**Study Questions: What Makes an Antibody Fit a GntR Family Regulator**

The target is a GntR family transcriptional regulator from Gammaproteobacteria; the chain shown may be one domain of it. GntR proteins are bacterial regulators that bind DNA.

Target sequence: MTLKTKLELARVKMIRYRILKVLDAGRPYPVGDGLLVEVLVDADLNVTQHEIRKALQYLADKGYLALSQPDSAAHWEARLLPQGVDYLENPSHDDPGITRPVEL

The binder is an antibody Fv, a heavy chain (H:) paired with a light chain (L:). Residues are numbered sequentially along each chain as shown.

Starting design: VH: QVQLVQSGAEVKKPGSSVKVSCKASGGTSKLYLISWVRQAPGQGLEWMGWIVPVFDMTNYAQKFQGRVIITADESSNTAYMELNSLKSEDTAVYYCAKWSLRFWWKGVRITYSNINIWGQGTMVTVSS VL: DIVLTQTPLSLPVSLGDQASISCRSSQSVVDSDGDTYLHWYLQKPGQSPKLLIYKASNRASGVPDRFSGSGSGTDFTLKISRVEAEDLGVYFCSQFDLDLPRTFGAGTKLELK

Here is the predicted structure of the unmutated complex.
């Protein structure tokens, strides 16, 4: 696996982690995909709405969050589920699809 | 204006280790690559390895694999290169150089608008 | 690893001369997007290297237009239309891509006759 491919994969996994962190900060309320884009753009990840929605679907499929589209409008909302909370509260829990950043 | 400031010159005995620091100032991007390159007196440039600090990802030149450790401390914007089991042929000026990266929606690319920046160099002399 | 071979290794000139330096790579340095990751540096005595030309032909900021780069695939050339005293030093070609180990040519010393 090339360095470029490793970096692209690491970015995808980091997006997933940061989505969970934003949803955790917003509990118990859902968070819209627009706010997720704004937060992650500020972190040099340069994400698009499409990438956020792909990550949201991945995390929903793994049971970490619930997705909804509450008003026939073309926006998404996500709410952290107990499995997502448990993942975040147990830093030793390793999920190969999610990358925890190095923190100080 | 981005600057890379390296630690001072060192004189070492064979068999010992050296750790050179490279502190970045002036930049705001967290997505970059720090490359380490050395130059023996009167000779050309030799790449040693690089690190992408935000992901703690490293890549080492085969010649230095097992002897070099490249690390970074994002909180201080400082990268480090440690070279172990020093020999007289390790006498050289050691440079750090920074390349900025940007995620494009289809992948990662080098950005040339912030140019390749080099530190001032650190002379490491290995003699008995 | 990609081997970069520079010629000549020493280039004596008079001020005002045209200078031409060659770099040949052991394999193509053009990626699938058509970008060329071959770059040129100048190292003046006692200084760190400085980028002159990136992606074969693009001048870095602040580099005079008397410097030009050309070539494709495996054969690259750096030209100086009229050499000035500040241009003396050692010129390196280098390849840099995220997927390959970084390599450098051996250098070409541009010096007065």
């Amino acid at each position: 696996m090339t360095l470029k491919t490793k970096l692209e994969l690491a970015r995808v996994k980091m997006i997933r982690y940061r989505i969970l962190k934003v949803l955790d900060a917003g509990r118990p309320y859902p968070v819209g995909d627009g706010l997720l884009v704004e937060v992650l753009v500020d972190a040099d990840l340069n994400v698009t709405q499409h990438e956020i929605r792909k990550a949201l679907q991945y995390l929903a499929d793994k049971g970490y969050l619930a997705l909804s589209q509450p008003d026939s409008a073309a926006h998404w909302e996500a709410r952290l589920l107990p499995q997502g909370v448990d993942y975040l509260e147990n830093p030793s829990h390793d999920d190969p699809g999610i990358t925890r950043p190095v923190e100080l | 204006q981005v600057q890379l400031v390296q630690s001072g010159a060192e004189v070492k005995k064979p068999g010992s280790s050296v750790k050179v620091s490279c502190k970045a100032s002036g930049g705001t991007s967290k997505l970059y690559l720090i490359s380490w390159v050395r130059q023996a007196p009167g000779q050309g440039l030799e790449w040693m390895g690089w690190i992408v600090p935000v992901f703690d990802m490293t890549n080492y030149a085969q010649k230095f694999q097992g002897r070099v450790i490249i690390t970074a401390d994002e909180s201080s914007n400082t990268a480090y290169m440690e070279l172990n089991s020093l020999k007289s042929e390790d006498t050289a000026v050691y440079y750090c150089a920074k390349w900025s990266l940007r995620f494009w929606w289809k992948g990662v690319r080098i950005t040339y608008s912030n140019i390749n920046i080099w530190g001032q160099g650190t002379m490491v002399t290995v003699s008995s | 690893d990609i081997v970069l071979t520079q010629t000549p290794l020493s280039l004596p000139v008079s001020l005002g001369d045209q200078a031409s330096i060659s770099c040949r790579s052991s394999q193509s340095v053009v990626d699938s997007d058509g970008d060329t990751y071959l770059h040129w540096y100048l190292q003046k005595p006692g200084q760190s290297p400085k980028l002159l030309i990136y992606k074969a032909s693009n001048r870095a900021s602040g580099v005079p237009d008397r410097f030009s780069g050309s070539g494709s695939g495996t054969d690259f050339t750096l030209k100086i239309s009229r050499v000035e005293a500040e241009d003396l030093g050692v010129y390196f070609c280098s390849q840099f891509d995220l997927d390959l180990p970084r390599t450098f040519g051996a250098g070409t010393k541009l010096e007065l006759k």

Every structure and every outcome below was computed from predicted structures; nothing was measured, and whether any of these designs really binds is unknown.

In its modelled pose, the starting design sits mainly on a target helix near the start of the chain. From CDR-H2, H:F55 rests against target L7, A10 and M14, H:V52 against L7, H:M57 against K6 and L7, and H:W50 against L3. From CDR-H3, H:F103 covers L7 and R11, and H:V108 covers K4 and L7. In CDR-H1, the backbone of H:K30 hydrogen-bonds to target D44. The light chain contributes L:D99, which contacts T2 and K4. H:R109 lies near K4, two positive charges side by side.

Each design below is compared with the parent, the best design so far. A design that improves on the parent replaces it; otherwise the parent stays.

1. Problem: The substitutions are H:L31Y in CDR-H1, H:D56G in CDR-H2 and H:I110V in CDR-H3. In the computational model, do they tighten or loosen the complex with the target?
Solution: They are predicted to tighten it, by a large margin, and this design becomes the parent. H:L31 only came near target D44. H:Y31 lies against R11, M14, L45 and N46, and its side chain hydrogen-bonds to R11 and to the backbone of L45. H:K30 also gains contact with D44 and L45. H:G56 and H:V110 add no clear contact of their own. A likely reason is that tyrosine pairs an aromatic ring with a polar hydroxyl, though the three substitutions were not tested apart.

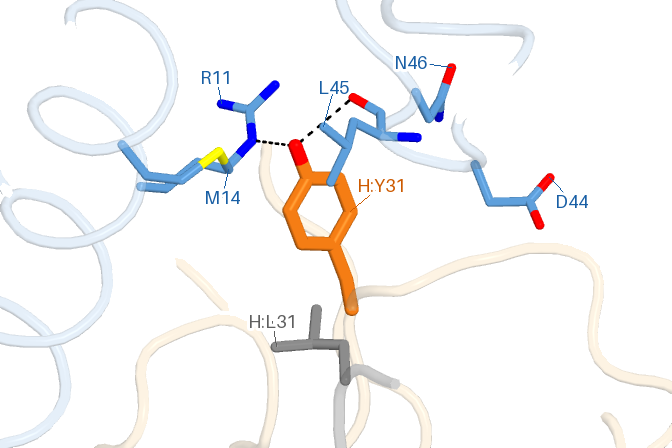
Close-up of H:L31Y with target residues R11, M14, D44, L45 and N46; the old side chain is gray, the new one orange and the target blue. Here and below, any dashes link polar atoms that lie close in one sampled model; some don't hold up in repeat predictions, and the text doesn't count them.

2. Problem: The substitutions are H:M57I in CDR-H2, with H:S100E and H:F103Y in CDR-H3. What do they do to predicted affinity for the target?
Solution: They raise it, a plain improvement in the model, and this design is the new parent. H:Y103 keeps the contact that H:F103 had with target L7 and R11, and its side chain adds a hydrogen bond to the backbone of L7. H:I57 covers K6 and L7 just as H:M57 did, and H:E100 finds no lasting partner on the target. L:D99 loses its hydrogen bond to the backbone of K4. The hydroxyl on H:Y103 may account for part of the gain, but the substitutions came together.

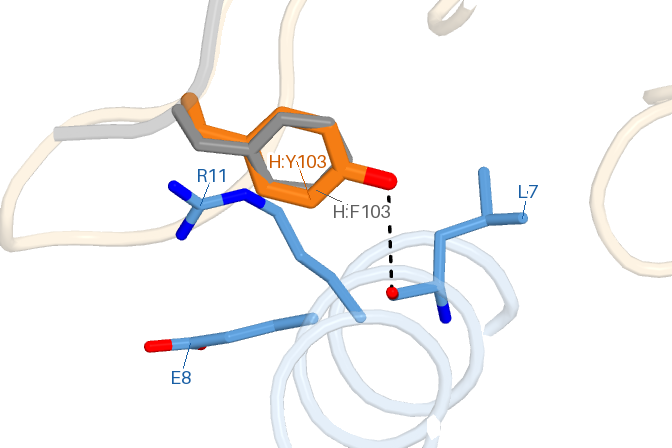
Close-up of H:F103Y with target residues L7, E8 and R11.

3. Problem: Two CDR-H2 substitutions, H:P53S and H:I57V, are made in the parent. Does the variant outperform it at predicted binding?
Solution: No, it underperforms by a wide margin in the model, and the parent stays. In the parent, H:I57 covers target K6 and L7, while H:P53 has no lasting contact. The variant's placement on the target is too uncertain to read new contacts from, so the contacts cannot explain the drop. Nor can it be assigned to one of the two substitutions.

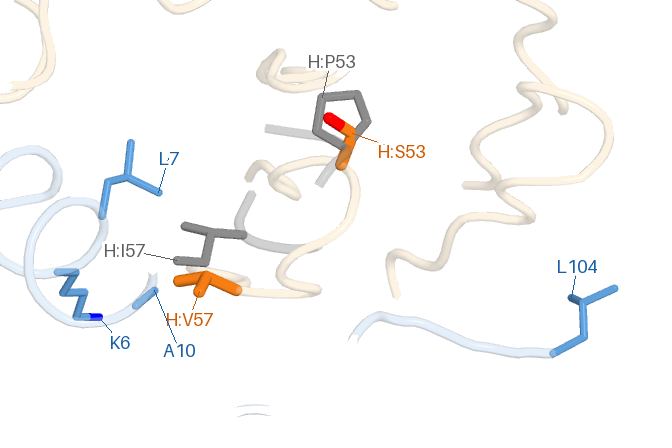
Close-up of H:I57V and H:P53S with target residues K6, L7, A10 and L104.

4. Problem: The substitutions are H:K30I in CDR-H1, H:F55Y in CDR-H2 and L:D31Y in CDR-L1. If they were made, would predicted binding suffer?
Solution: Yes, binding is expected to suffer badly, and the parent stays. H:K30 had a backbone-to-backbone hydrogen bond with target D44 and lay against D44 and L45; H:I30 has neither and only comes near R18. Next to it, H:Y31 loses R11 and M14 and turns to D44. H:Y55 still covers L7, A10 and M14 but no longer R11. L:Y31 makes no clear contact, while L:D99 gains contact with K4. The lost anchoring around D44 and R11 probably matters, though no single substitution can be blamed.

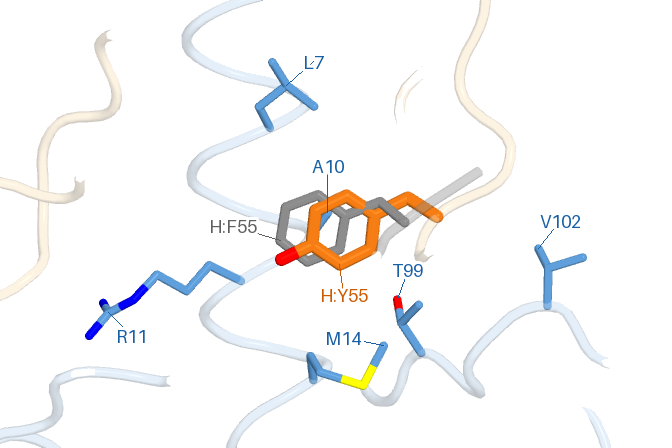
Close-up of H:F55Y with target residues L7, A10, R11, M14, T99 and V102.

5. Problem: H:V52W and H:I57V alter CDR-H2, and L:D33Q alters CDR-L1. Does this combination hurt the binder's predicted binding?
Solution: Yes, it hurts severely in the model, and the parent stays. In the parent, H:V52 rests against target L7, H:I57 covers K6 and L7, and L:D33 is merely near K4. The variant has no dependable predicted placement, so its own contacts cannot be read. One possible reason is size: tryptophan is far bulkier than valine and may not fit where H:V52 meets L7. The other two substitutions could also contribute.

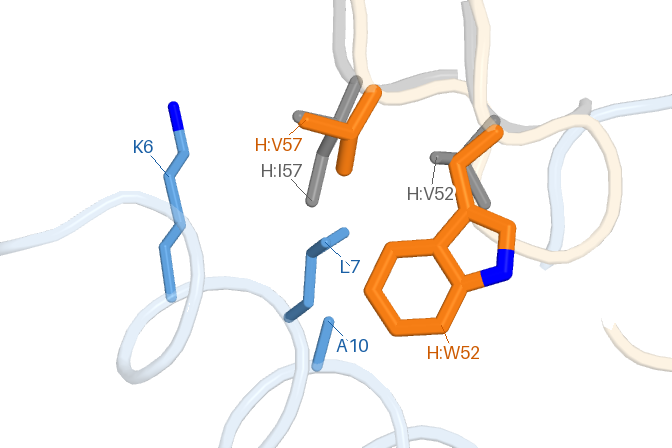
Close-up of H:I57V and H:V52W, the variant laid onto the earlier design's pose, with target residues K6, L7 and A10.

6. Problem: H:Y31F changes CDR-H1, while H:Y103F and H:W105D change CDR-H3. True or false: this variant is predicted to outperform the parent in binding the target.
Solution: False, it is predicted to underperform, by a plain margin, and the parent stays. H:F31 still lies against target R11, M14 and L45, but the hydrogen bonds to R11 and to the backbone of L45 are gone. H:F103 still covers L7 and R11, and now E8, but loses its hydrogen bond to the backbone of L7. H:D105 only approaches H50. Phenylalanine has tyrosine's ring without its hydroxyl, so the missing hydrogen bonds are a reasonable explanation, with H:W105D an untested contributor.

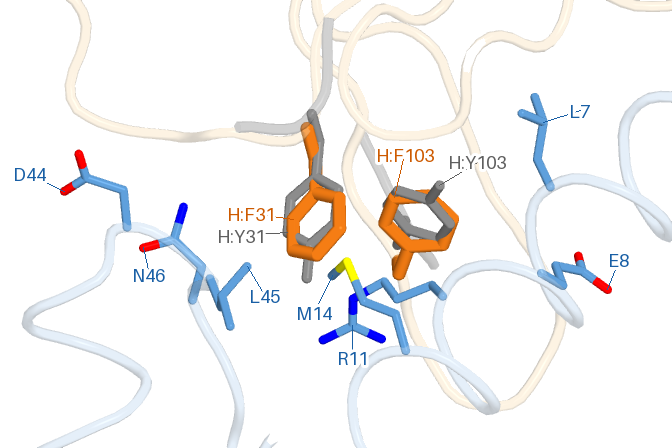
Close-up of H:Y31F and H:Y103F with target residues L7, E8, R11, M14, D44, L45 and N46.

7. Problem: H:S29T and H:K30M sit side by side in CDR-H1, and L:D99N is in CDR-L3. In the model, do they tighten or loosen the complex?
Solution: They are predicted to loosen it greatly, and the parent stays. The binder shifts on the target. H:M30 loses the contacts of H:K30 with target D44 and L45, and H:Y31 gives up R11 and the backbone of L45 for D44. L:D99 had lain against T2 and L3, with a side-chain hydrogen bond to the backbone of L3; L:N99 hydrogen-bonds to T2 instead. H:T29 stays only near D44, and H:S75 gains contact with L104. Loss of the CDR-H1 anchoring is a likely factor, but the shift blurs the role of each substitution.

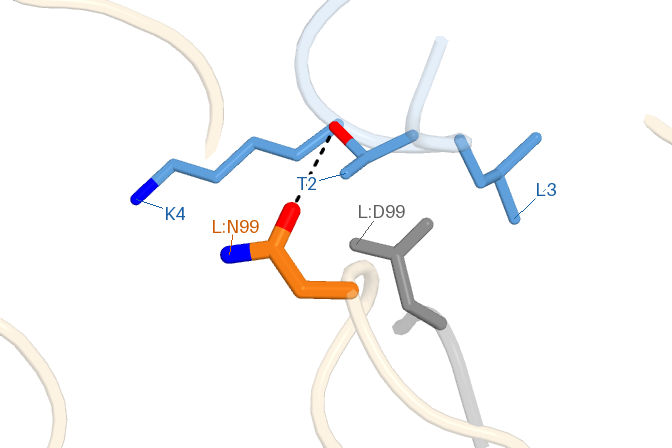
Close-up of L:D99N with target residues T2, L3 and K4.

8. Problem: H:Y31F is made in CDR-H1, this time with L:Y37L in CDR-L1 and L:L100Y in CDR-L3. What does the set do to predicted affinity?
Solution: It lowers it, a plain loss in the model, and the parent stays. As before, H:F31 keeps its contact with target R11, M14 and L45 but loses the hydrogen bonds to R11 and to the backbone of L45. Neither light-chain position has a clear target contact before or after, and H:V108 loses its contact with E8. The missing hydroxyl at H:31 is again the most visible change, though not an isolated one.

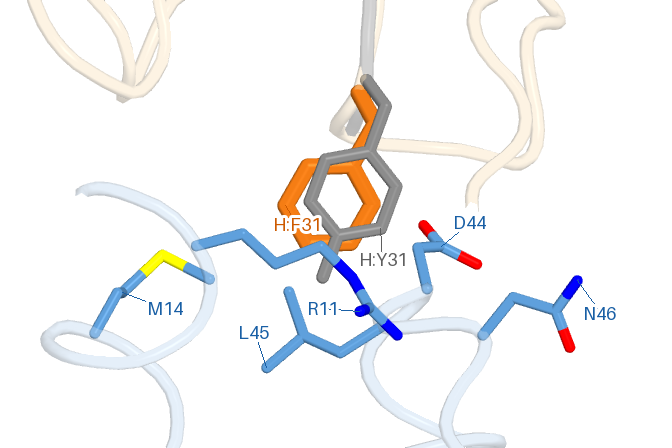
Close-up of H:Y31F with target residues R11, M14, D44, L45 and N46.

9. Problem: H:Y31H in CDR-H1 is paired with H:N59Y in CDR-H2. Does the variant outperform the parent at predicted binding?
Solution: No, it falls far short in the model, and the parent stays. The binder shifts. H:H31 touches target D44 but none of the R11, M14 and L45 surface that H:Y31 held, and H:K30 loses D44 and L45. H:N59 had rested against L3; H:Y59 has no clear contact. The backbone of H:Y103 gains a hydrogen bond to N46, and L:L98 gains contact with L3. Histidine's smaller ring may not span the surface tyrosine covers, but H:N59Y may share the blame.

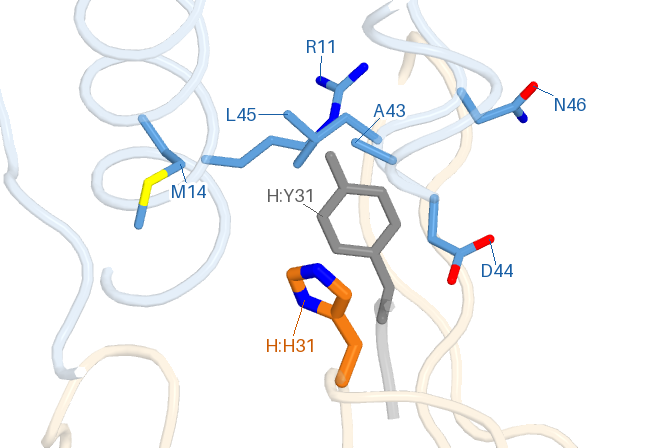
Close-up of H:Y31H with target residues R11, M14, A43, D44, L45 and N46.

10. Problem: The substitutions are H:V54A and H:F55L in CDR-H2 and H:L101R in CDR-H3. If they were made, would predicted binding suffer?
Solution: Yes, the model expects a heavy loss, and the parent stays. H:F55 is a broad contact in the parent, covering target L7, A10, R11 and M14; H:V54 is only near M14, and H:L101 only near L7. The variant's placement is unreliable, so no new contacts can be trusted. One possible strain is the charged arginine brought close to greasy L7, but the three substitutions cannot be separated.

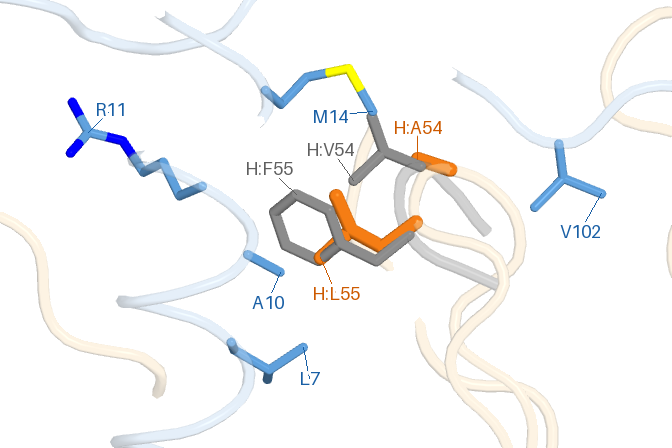
Close-up of H:F55L and H:V54A with target residues L7, A10, R11, M14 and V102.

11. Problem: H:K30R is made in CDR-H1, with H:V52F and H:G56N in CDR-H2. Does this hurt the binder's predicted binding?
Solution: Yes, severely in the model, and the parent stays. At stake are the contacts of H:K30 with target D44 and L45 and of H:V52 with L7; H:G56 has none to lose. The variant cannot be placed with confidence, so what replaces them is unknown. Phenylalanine, like the tryptophan tried earlier at H:52, is much larger than valine, and crowding against L7 is a possible cause.

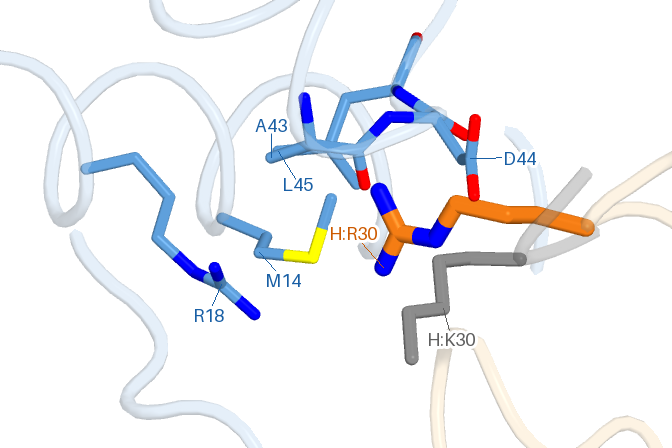
Close-up of H:K30R, the variant laid onto the earlier design's pose, with target residues M14, R18, A43, D44 and L45.

12. Problem: H:Y31H in CDR-H1 now comes with H:Y103L in CDR-H3. True or false: this variant is predicted to outperform the parent.
Solution: False, it is predicted to underperform by a large margin, and the parent stays. H:H31 again touches only target D44, and H:K30 again loses D44 and L45. H:L103 keeps R11 but loses L7, including the hydrogen bond to its backbone. New contacts appear, among them H:W105 with T48 and L:D99 with the backbone of K4, while H:R109 comes close to the like-charged K4. Leucine has neither ring nor hydroxyl, so losing both tyrosines probably costs more than these contacts return.

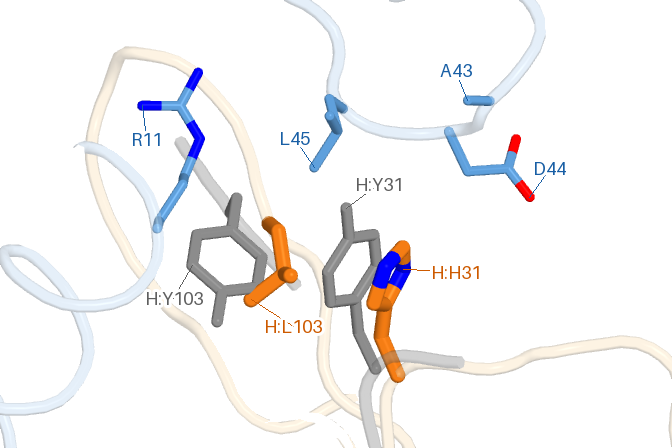
Close-up of H:Y31H and H:Y103L, the old binder laid onto the new pose, with target residues R11, A43, D44 and L45.

13. Problem: H:T28N is made in CDR-H1 and L:L98F in CDR-L3. In the model, do they tighten or loosen the complex?
Solution: They are predicted to tighten it, a plain gain, and this design becomes the parent. L:F98 covers target K4 and L7, the same pair L:L98 covered, and H:N28 is merely near D44 and N46. Elsewhere, H:S29 gains a hydrogen bond to N46, and the backbones of H:G107 and H:V110 gain hydrogen bonds to R11 and E8. H:V108 loses its contact with E8. The larger aromatic side chain at L:98 may suit the K4 and L7 surface better, but the contacts do not show which substitution brings the gain.

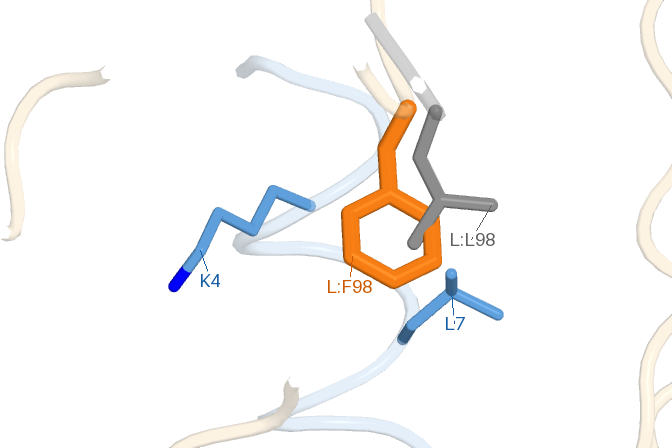
Close-up of L:L98F with target residues K4 and L7.

14. Problem: The substitutions are H:S29R in CDR-H1, with L:D31G and L:D33P in CDR-L1. What do they do to predicted affinity?
Solution: They lower it, a plain loss in the model, and the parent stays. H:R29 does form a salt bridge with target D44, but the hydrogen bond from H:S29 to N46 is lost. H:K30 no longer touches L45, and H:Y31 loses its hydrogen bond to R11. On the light chain, L:D33 had a salt bridge with K4, although it also sat near the like-charged E8; L:P33 has no clear contact, and nor does L:G31. Uncharged proline cannot replace that salt bridge, which may help explain why the new one at H:29 is not enough.

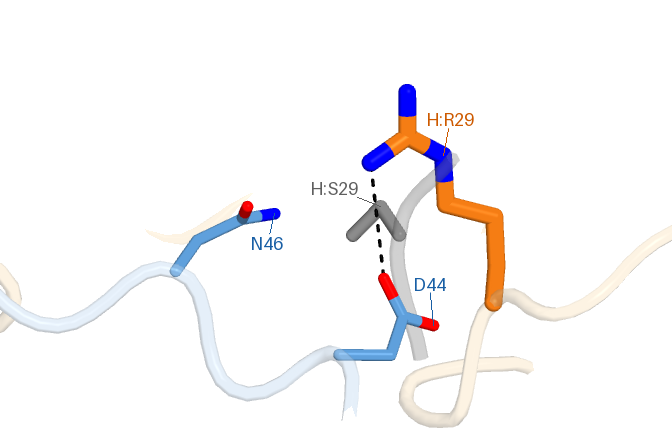
Close-up of H:S29R with target residues D44 and N46.

15. Problem: H:K30R is made in CDR-H1, with H:Y103S and H:V110N in CDR-H3. Does the variant outperform the parent at predicted binding?
Solution: No, it underperforms by a wide margin in the model, and the parent stays. The binder shifts. H:R30 leaves target A43, D44 and L45 for L104 and the backbone of V102, and sits near the like-charged R18. H:S103 and H:N110 lose all clear contact, where H:Y103 had held L7 and R11 and H:V110 had met K4 and E8. H:Y31 gives up R11 for D44. Serine is too small to cover what tyrosine covered, a likely part of the loss, but the three substitutions act together.

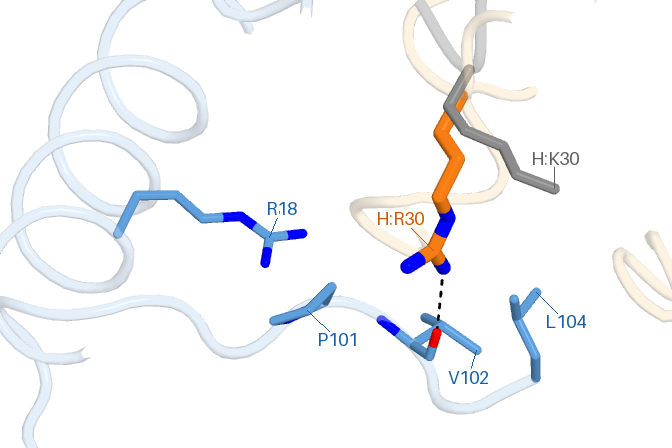
Close-up of H:K30R, the old binder laid onto the new pose, with target residues R18, P101, V102 and L104.

The best design overall is the one from problem 13. It carries H:T28N, H:L31Y, H:D56G, H:M57I, H:S100E, H:F103Y, H:I110V and L:L98F, and is predicted to bind far better than the starting design.

Final design: VH: QVQLVQSGAEVKKPGSSVKVSCKASGGNSKYYLISWVRQAPGQGLEWMGWIVPVFGITNYAQKFQGRVIITADESSNTAYMELNSLKSEDTAVYYCAKWELRYWWKGVRVTYSNINIWGQGTMVTVSS VL: DIVLTQTPLSLPVSLGDQASISCRSSQSVVDSDGDTYLHWYLQKPGQSPKLLIYKASNRASGVPDRFSGSGSGTDFTLKISRVEAEDLGVYFCSQFDFDLPRTFGAGTKLELK

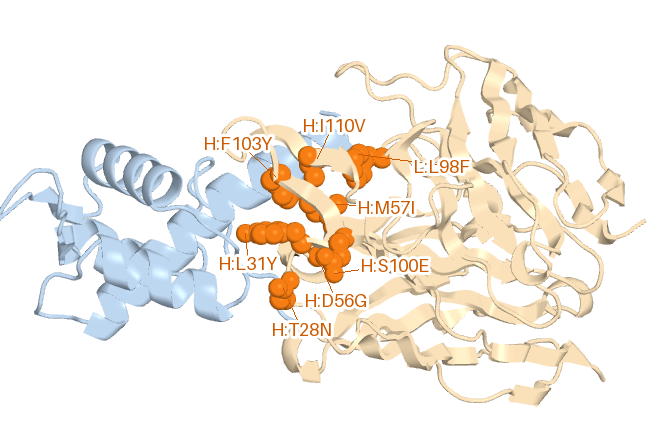
The whole final complex, with the target pale blue, the binder pale orange and the side chains that differ from the start shown as orange spheres.

What does this target want from a binder? The predictions favor tyrosine at H:31 and H:103, where a ring covers target R11 and its neighbors while the hydroxyl allows hydrogen bonds. Phenylalanine at H:31 does worse in both designs that carry it, and histidine much worse in both of its own, always alongside other substitutions.

At H:30 the predictions favor lysine, held against D44 and L45. Isoleucine, methionine and arginine all come with large losses, so positive charge alone does not seem to be enough. In CDR-H2 they favor a compact valine at H:52, phenylalanine at H:55 and isoleucine at H:57, all facing the greasy L7. Large aromatics at H:52, tyrosine or leucine at H:55, and valine at H:57 appear only in designs that fare far worse, though never alone.

On the light chain, the predictions favor an aromatic at L:98 over K4 and L7, and acidic residues at L:33 and L:99 near the start of the target chain, with less certainty because each was changed only in company. The combinations to avoid are those that take CDR-H1 away from R11 and L45, or strip the ring and hydroxyl from H:103. A new salt bridge, as at H:29, is not predicted to make up for contacts lost elsewhere.